User: One helix of this bacterial protein, a putative thiol peroxidase, shows a phenylalanine on its surface, with an arginine about one turn further along. I have a 66-residue minibinder modelled against that patch, and I want to learn which changes help it.
Target sequence: MARSGAVTFKGSPMTLLGDELKVGANAPEFTLHYFEGGLKTITLADLKGKPSILSIVPSLDTGICQLQTKRFNTELAALGDKINAVTVSRDLPFAMNRFCGAEDIKSMKVGSDYQSGEFGSKFGLTIDELKLLARAVYVLDANGKVVYAEIVPEVAQEPNYGPALEALKAQL
Starting binder sequence: GEEEEDVEYILEAWSERSLRAFREFVKAYKEGQISKDELKNVYEAVKSYMIESYREKLEEEYRKAI

Backbone model:
């Protein structure tokens, strides 16, 4: 289902493809990709067993996406192995690796939706006009149920960090 | 209009970054870190989202690698 005007980019209305994934729903299965000595995957099944935060951005190599990723990297460092933290975008794995190296991102894993766009379609986050993901934050409990969801209405603005972090910590 | 120009600039920037990243995948393939099928999958995925001028460059890079 196309959701016309669901978000804006610099004030211009944009269309999100697919259905919105809401709080209380079970997150759909997905496969994200990263490169580490070969192409590897992160799936929902890999995340189960711990609460997770998914920091979703259009592209890591832009200003606001850098702020979001760096902010969560800093805020999540103290939680360590108690949670899963994943930055998600449609950037290719090598592009994500370059960003993480340059910005010293250590508290976040990277997961690319480049291959099929499965994550974007199942979460209803693909911006039709850009073919990139909307800016969003999702928190999942240890069983993969959505306990927090924010789709940022203006893609060029930062998400609400406090409520997302509170929701994540409540799952510990 | 203005919205079309913004989209075009974003798609061009994404296409350029993706071509750069694709060259790294070609290197990984030549070094045995990914398979020929994996390289093909990356190629097909990237091609579907690139603007036309970058698709031609991507295709040439892929043909040379295989």
């Amino acid at each position: 289902m196309a959701r016309s005007g669901a978000v804006t980019f610099k004030g211009s209305p944009m269309t999100l493809l697919g259905d919105e994934l809401k709080v209380g729903a079970n997150a759909p299965e997905f496969t994200l990709h990263y490169f580490e000595g070969g192409l590897k995957t992160i799936t929902l099944a890999d995340l189960k067993g711990k609460p997770s935060i998914l920091s979703i951005v259009p592209s890591l190599d832009t200003g606001i996406c850098q702020l979001q990723t760096k902010r969560f990297n800093t805020e999540l460092a103290a939680l360590g192995d108690k949670i899963n933290a994943v930055t998600v975008s449609r950037d290719l794995p090598f592009a994500m690796n370059r960003f993480c190296g340059a910005e010293d991102i250590k508290s976040m894993k990277v997961g690319s939706d480049y291959q099929s766009g499965e994550f974007g379609s199942k979460f209803g986050l693909t911006i039709d006009e850009l073919k990139l993901l909307a800016r969003a934050v999702y928190v999942l409990d240890a069983n993969g149920k959505v306990v927090y969801a924010e789709i940022v209405p203006e893609v060029a603005q930062e998400p609400n960090y406090g409520p997302a972090l509170e929701a994540l910590k409540a799952q510990l | 209009g203005e919205e079309e120009e913004d989209v075009e600039y974003i798609l061009e920037a994404w296409s350029e970054r993706s071509l750069r990243a694709f060259r790294e995948f070609v290197k990984a393939y030549k070094e045995g870190q990914i398979s020929k099928d994996e390289l093909k999958n990356v190629y097909e995925a990237v091609k579907s989202y690139m603007i036309e001028s970058y698709r031609e460059k991507l295709e040439e890079e892929y043909r040379k690698a295989i």
What does the binder do there?

Reply: The phenylalanine is the target's Phe94 and the arginine its Arg98. In the starting model, the binder's first helix lays Glu24, Phe25 and Ala28 against Phe94. Its second helix reaches the target's Leu92 and Tyr114, among others. Everything here, complexes and binding effects alike, is computed rather than measured, and any of it may be mistaken. The starting design is the first template, and a candidate replaces it only if it is predicted to bind better.

User: The first candidate carries p.Arg17Ile/p.Ala28Leu. Binder Arg17 hydrogen-bonds to the target's Ser59 and packs on its Asp61, while Ala28 touches Phe35 and Phe94. Were the binder to carry both mutations, how would it fare relative to the template?

Reply: Likely much worse, so the template stays. Ile17 keeps only the target's Asp61, and Leu28 keeps Phe35 but loses Phe94. A plausible factor is that isoleucine's nonpolar side chain cannot replace the hydrogen bond to Ser59, though the two mutations can't be separated.

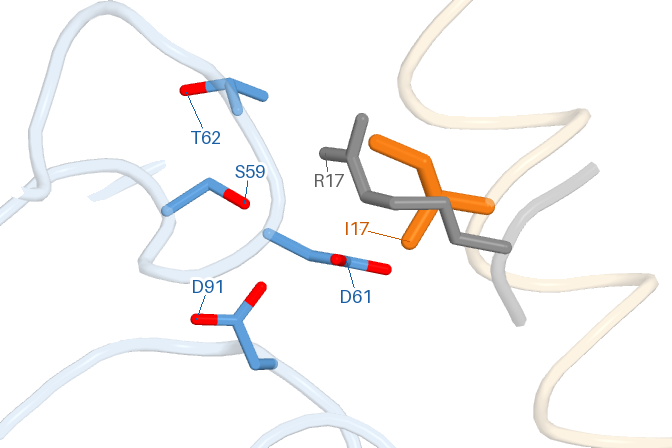
Close-up of p.Arg17Ile near the target's Ser59, Asp61, Thr62 and Asp91, with the old side chain gray, the new one orange and the target's residues blue. Here and below, any dashes link polar atoms that lie close in one sampled model; some don't hold up in repeat predictions, and the text doesn't count them.

User: Next, p.Arg17Ala/p.Phe25Tyr. Arg17 has the contacts just described, and binder Phe25 packs on the target's Leu39, Pro93 and Phe94. How does this pair affect the binder compared with the template?

Reply: It probably underperforms the template by a wide margin, so nothing is carried forward. Ala17 still meets the target's Asp61 but drops the hydrogen bond to Ser59. Tyr25 actually gains contacts: it adds Leu92 and a hydrogen bond to the backbone of Phe94. The cost may lie in placing a polar hydroxyl among mostly nonpolar neighbours, but that is an inference.

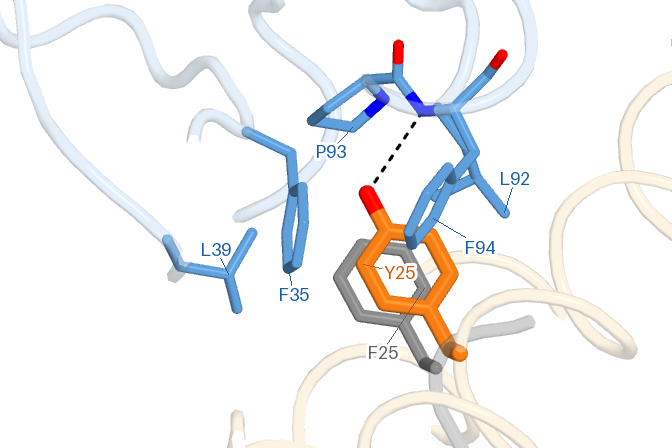
Close-up of p.Phe25Tyr near the target's Phe35, Leu39, Leu92, Pro93 and Phe94.

User: Now p.Glu3Leu/p.Phe22Ile. Binder Glu3 packs on the target's Ser12, and Phe22 only grazes Leu92. Does this candidate retain less affinity than the template?

Reply: No, it is predicted to hold about the same, and the template is unchanged. Leu3 keeps the target's Ser12 and adds Met14, a sensible nonpolar pairing, while Ile22 still grazes Leu92. The extra contact may simply be too small to matter.

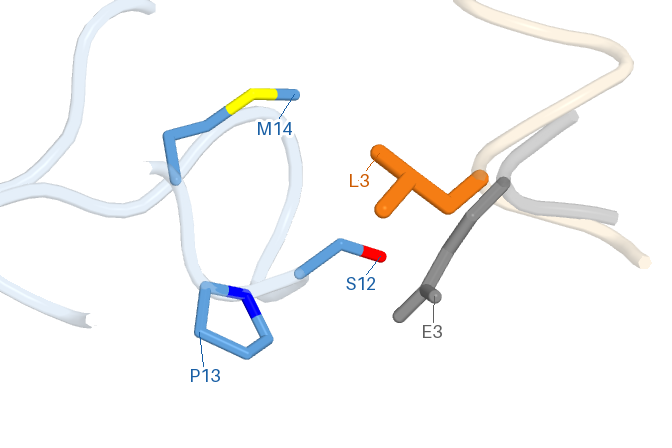
Close-up of p.Glu3Leu near the target's Ser12, Pro13 and Met14.

User: Consider p.Glu24Met/p.Phe25Arg. Glu24 lies against the target's Phe94, and Phe25 covers Leu39, Pro93 and Phe94. Would you label this candidate gain, loss or neutral?

Reply: Loss, and a large one by prediction; the template stays. The model finds no reliable placement for either Met24 or Arg25, so the new contacts can't be read. Arginine's charge is a poor match for the nonpolar surface that Phe25 covers, which may contribute.

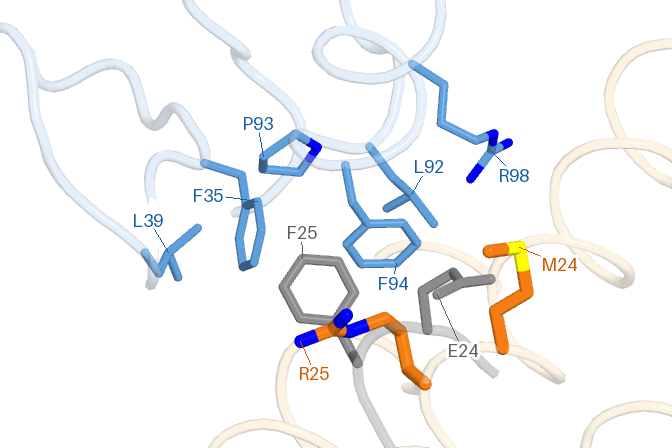
Close-up of p.Phe25Arg and p.Glu24Met near the target's Phe35, Leu39, Leu92, Pro93, Phe94 and Arg98.

User: What about p.Glu24Lys/p.Phe25Tyr, at the same two binder positions, with the same old contacts on the target? Does it gain or lose affinity?

Reply: It is predicted to lose affinity, again heavily, and is not kept. Lys24 still packs on the target's Phe94, and Tyr25 holds the old contacts and adds Leu92. Elsewhere, binder Trp14 picks up the target's Arg90 and Lys131, while binder Tyr49 lets go of Arg90. One possible reason is that Lys24 brings positive charge to the neighbourhood of the target's Arg98.

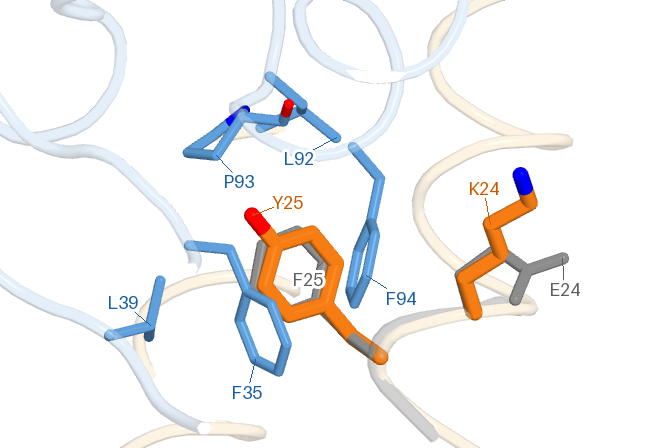
Close-up of p.Phe25Tyr and p.Glu24Lys near the target's Phe35, Leu39, Leu92, Pro93 and Phe94.

User: For my report I need a short answer on p.Ala28Pro/p.Tyr49Gln. Ala28 touches the target's Phe35 and Phe94, and Tyr49 hydrogen-bonds to Arg90 while packing on it and Lys131. What is the expected effect on binding?

Reply: Expected to diminish binding, so the template holds. Pro28 keeps both phenylalanines, but Gln49 makes only slight contact with the target's Arg90, Tyr114 and Lys131. That thinner packing may explain the loss, although proline's part can't be ruled out. A new salt bridge from binder Glu24 to the target's Arg98 evidently doesn't compensate in the prediction.

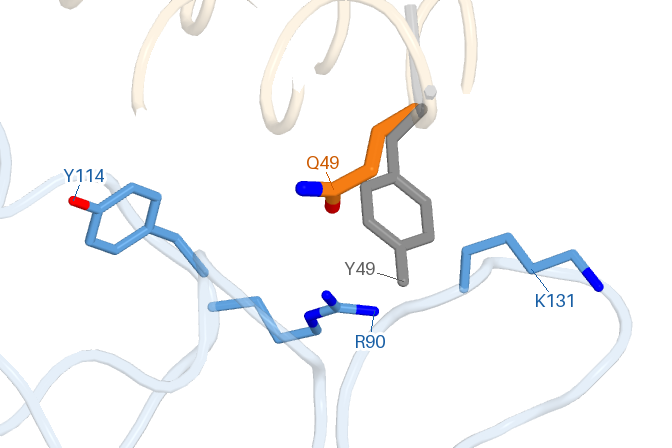
Close-up of p.Tyr49Gln near the target's Arg90, Tyr114 and Lys131.

User: On the second helix, take p.Val42Ile/p.Ala45Glu. Val42 packs on the target's Tyr114, and Ala45 on Tyr114 and Gln115. Were the binder to carry these, how would it fare?

Reply: Likely worse than the template, which therefore stays. Ile42 adds the target's Leu92, and Glu45 adds a hydrogen bond to the backbone of Ser116. Yet binder Tyr49 loses its contacts with the target's Arg90 and Lys131. The local gains perhaps come at that residue's expense.

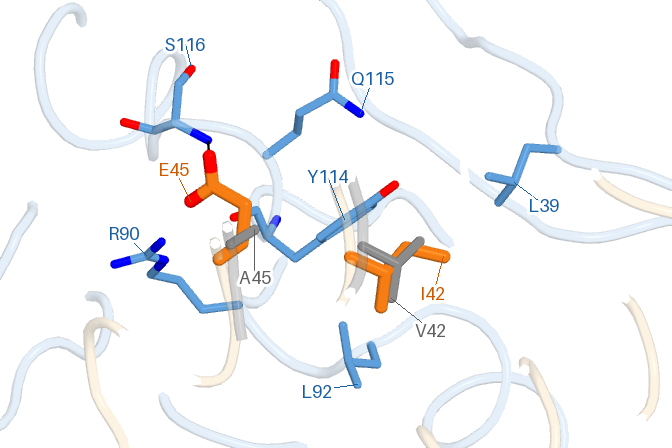
Close-up of p.Ala45Glu and p.Val42Ile near the target's Leu39, Arg90, Leu92, Tyr114, Gln115 and Ser116.

User: And p.Ala21Met/p.Ile34Val? Binder Ala21 packs on the target's Leu92, and Ile34 on Leu39. How does the pair compare with the template?

Reply: It probably underperforms the template and is set aside. Met21 spreads over the target's Leu92, Phe94, Ala95 and Arg98, but Val34 loses Leu39 and only brushes Phe35. Binder Tyr49 also gives up Arg90. Valine's smaller side chain could account for the contact lost at position 34, but the share of each mutation is unknown.

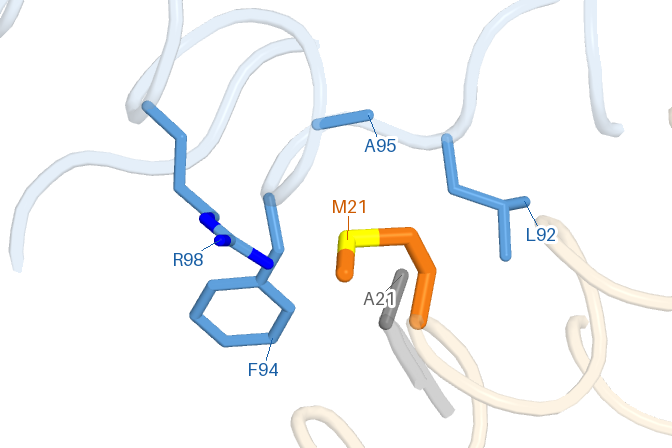
Close-up of p.Ala21Met near the target's Leu92, Phe94, Ala95 and Arg98.

User: Try p.Val7Ile/p.Arg20Asp. Binder Val7 packs on the target's Leu130, and Arg20 packs on Arg98, placing two positive charges close together. Does this candidate hold less affinity than the template?

Reply: No, it is predicted to hold more. Both mutations are carried forward, and this design becomes the template. Ile7 keeps the target's Leu130 and adds Met14, while Asp20 only lightly touches Arg98. Removing the clash of like charges is a reasonable explanation, though the larger side chain at position 7 may share the credit.

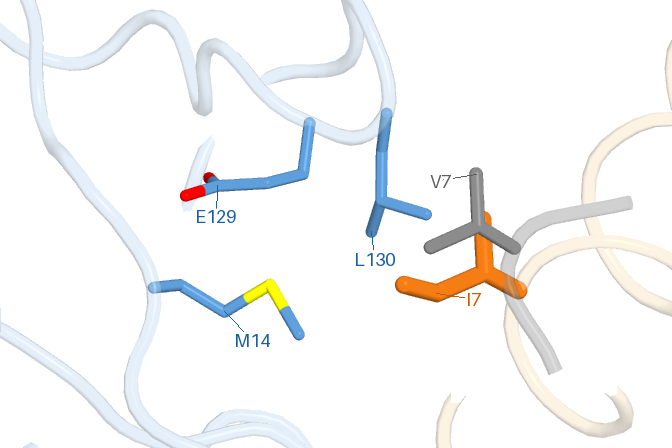
Close-up of p.Val7Ile near the target's Met14, Glu129 and Leu130.

User: On that new template, p.Leu11Thr/p.Glu24Lys. Binder Leu11 packs on the target's Leu130, and Glu24 on Phe94. Gain, loss or neutral?

Reply: Loss, by prediction, and the template is unchanged. Thr11 still touches the target's Leu130 and Lys24 still touches Phe94, so the contacts themselves don't explain the result. Positive charge near the target's Arg98 is again a possible reason, as is threonine's more polar side chain against a leucine.

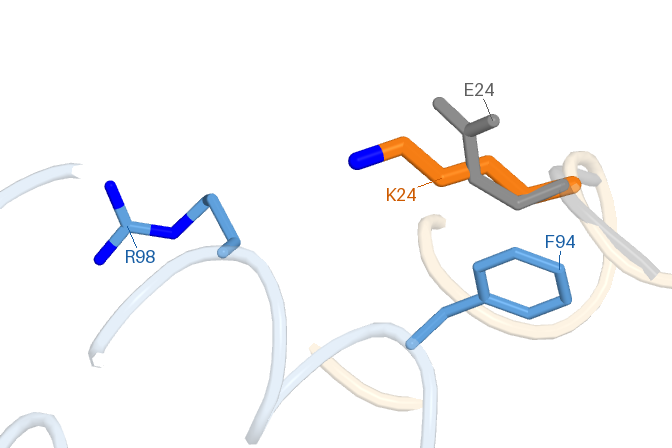
Close-up of p.Glu24Lys near the target's Phe94 and Arg98.

User: Next is p.Ala21Met/p.Glu24Asp. Ala21 packs on the target's Leu92 and Glu24 on Phe94. Does the candidate gain or lose affinity?

Reply: It is predicted to lose affinity, by a large amount, so neither mutation is kept. Met21 reaches the target's Leu92, Phe94, Ala95 and Arg98, and Asp24 keeps Phe94 while forming a salt bridge with Arg98. Binder Ile7 loses Met14, but the contacts mostly grow and don't account for the drop. Methionine's bulk in place of a small alanine is one suspect.

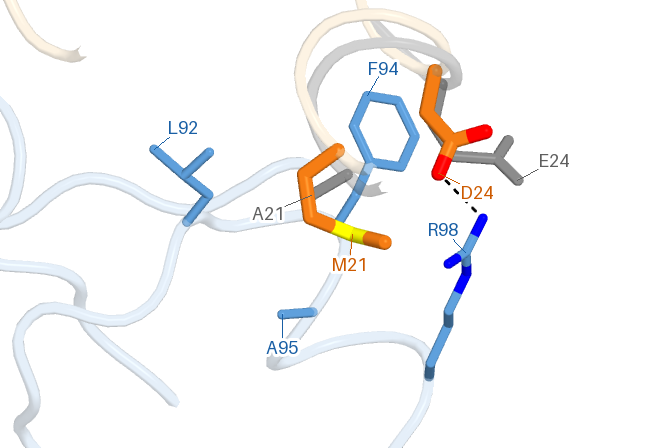
Close-up of p.Ala21Met and p.Glu24Asp near the target's Leu92, Phe94, Ala95 and Arg98.

User: Another short answer for the report, please: p.Leu11Ile/p.Phe25Tyr. Leu11 packs on the target's Leu130, and Phe25 on Leu39, Pro93 and Phe94. What is the expected effect?

Reply: Expected to diminish binding strongly; the template stays. Ile11 keeps the target's Leu130. Tyr25 keeps its three partners, adds Leu92 and hydrogen-bonds to the backbone of Phe94. The contacts look richer, so they don't explain the loss. The tyrosine hydroxyl in mostly nonpolar surroundings remains a tentative reason.

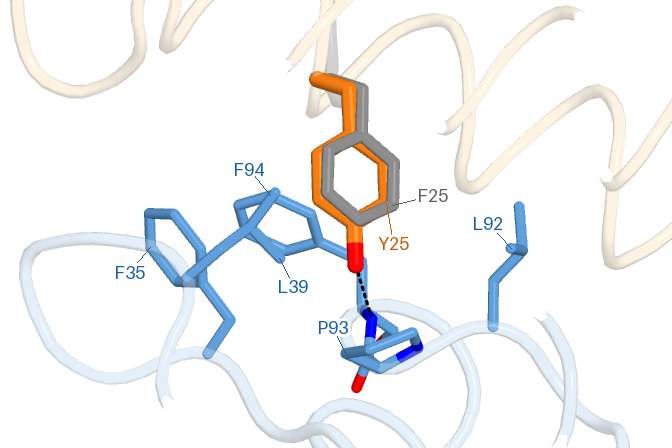
Close-up of p.Phe25Tyr, made alongside p.Leu11Ile, near the target's Phe35, Leu39, Leu92, Pro93 and Phe94.

User: Now p.Ser18Asn/p.Glu24Asp. Binder Ser18 barely reaches the target's Leu92, and Glu24 packs on Phe94. Were the binder to carry both, how would it fare?

Reply: Likely better than the template, so both are carried forward and the template moves on. Asn18 packs on the target's Leu92 and its side chain hydrogen-bonds to that residue's backbone. Asp24 keeps Phe94 and forms a salt bridge with Arg98. Binder Trp14 also gains a hydrogen bond to Asp91, and Ala21 now reaches Phe94 and Ala95. The added polar and charged pairings are a plausible cause, with the credit shared.

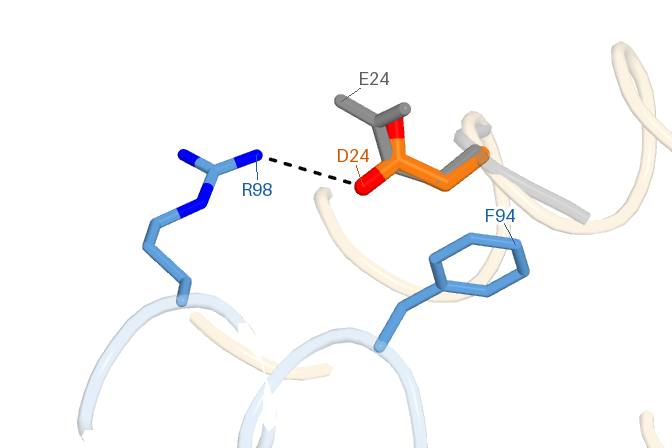
Close-up of p.Glu24Asp near the target's Phe94 and Arg98.

User: From there, p.Asp6Asn/p.Trp14Phe. Binder Asp6 lightly touches the target's Phe9 and Lys10, while Trp14 hydrogen-bonds to Asp91 and packs on Leu132. How does this compare with the template?

Reply: It probably underperforms the template, which is kept. Asn6 has no lasting contact with the target. Phe14 packs on Arg90, Asp91 and Leu132 but makes no hydrogen bond. Phenylalanine has no polar group to replace that bond, which may matter here, though Asn6 could contribute too.

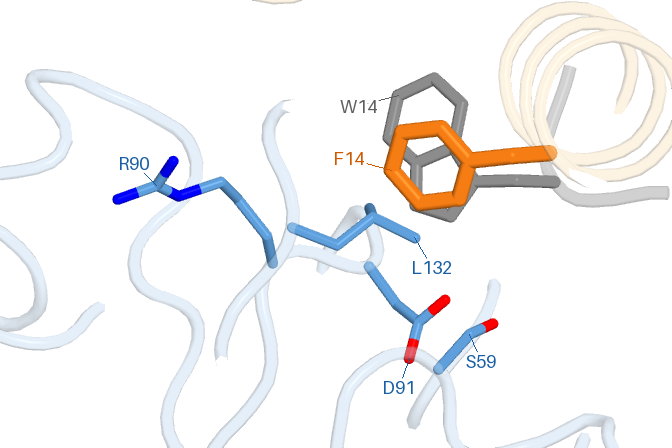
Close-up of p.Trp14Phe near the target's Ser59, Arg90, Asp91 and Leu132.

User: Then p.Arg17Ser/p.Tyr49Ile. In this template Arg17 forms a salt bridge with the target's Asp61, and Tyr49 packs on Arg90 and Tyr114 and hydrogen-bonds to the backbone of Tyr114. Does the candidate hold less affinity?

Reply: No, it is predicted to hold about the same, so the template is not replaced. Ser17 hydrogen-bonds to the target's Asp61, and Ile49 packs on Arg90, Lys131 and Leu132. Serine keeps a polar link and isoleucine keeps some packing, which may be why little changes.

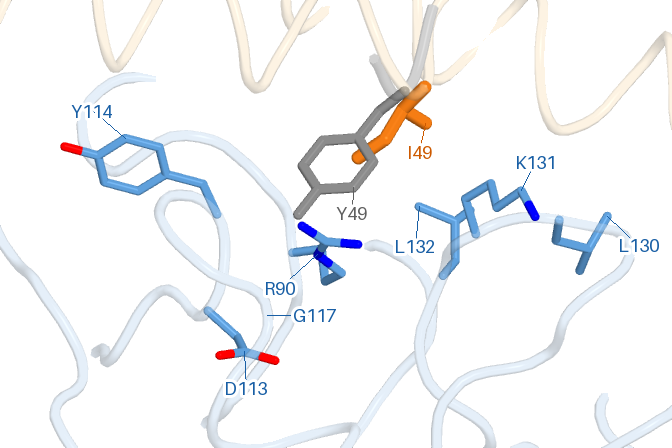
Close-up of p.Tyr49Ile near the target's Arg90, Asp113, Tyr114, Gly117, Leu130, Lys131 and Leu132.

User: And p.Glu4Lys/p.Ile7Pro? Binder Glu4 barely meets the target's Lys10, and Ile7 packs on Phe9, Met14 and Leu130. Gain, loss or neutral?

Reply: Neutral, by prediction, and the template stands. Lys4 makes slight contact with the target's Thr62. Pro7 keeps Phe9 and Met14 but loses Leu130. Proline is still nonpolar, which may preserve enough of the contact.

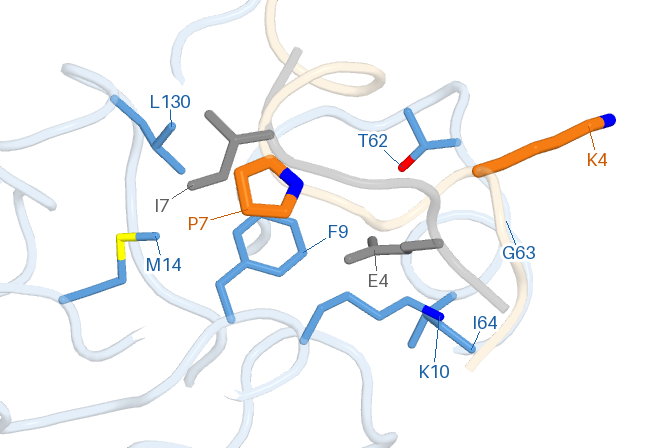
Close-up of p.Ile7Pro and p.Glu4Lys near the target's Phe9, Lys10, Met14, Thr62, Gly63, Ile64 and Leu130.

User: Which design stands as the best, and what sets it apart from the start?

Reply: It is the template carrying p.Val7Ile/p.Ser18Asn/p.Arg20Asp/p.Glu24Asp, predicted to bind far better than the starting design.
Best design sequence: GEEEEDIEYILEAWSERNLDAFRDFVKAYKEGQISKDELKNVYEAVKSYMIESYREKLEEEYRKAI

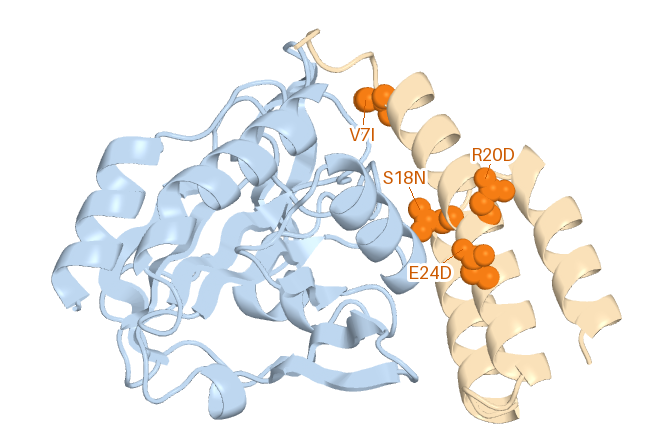
The whole final complex, with the target pale blue, the binder pale orange and the side chains that differ from the start shown as orange spheres.

User: So what does this target want from a binder?

Reply: The predictions favor an aromatic, fully nonpolar side chain at binder position 25, against the target's Leu39, Pro93 and Phe94. Every candidate with tyrosine or arginine there falls far behind, though always alongside a second mutation. Next to it, they favor a small alanine at 21 and 28, since larger or stiffer replacements appear only in losing pairs.

Around the target's Arg98, they favor negative charge: aspartate at 24, and aspartate rather than arginine at 20. Lysine at 24 is best avoided. Asparagine at 18 suits the backbone of Leu92, though its benefit is not separated from that of Asp24.

At the edges, tryptophan at 14 looks worth keeping for Asp91 and Leu132, and leucine at 11 for Leu130. Position 17 seems to want a polar side chain near Asp61: arginine and serine do equally well, while alanine and isoleucine occur only in heavy losses that other mutations may explain. Position 7 accepts isoleucine or proline, so a nonpolar residue seems enough. Position 49 tolerates tyrosine or isoleucine, with glutamine less promising.

The broader lesson is that more contacts do not guarantee a better prediction. Matching charge, polarity and size to each part of the target is the safer guide.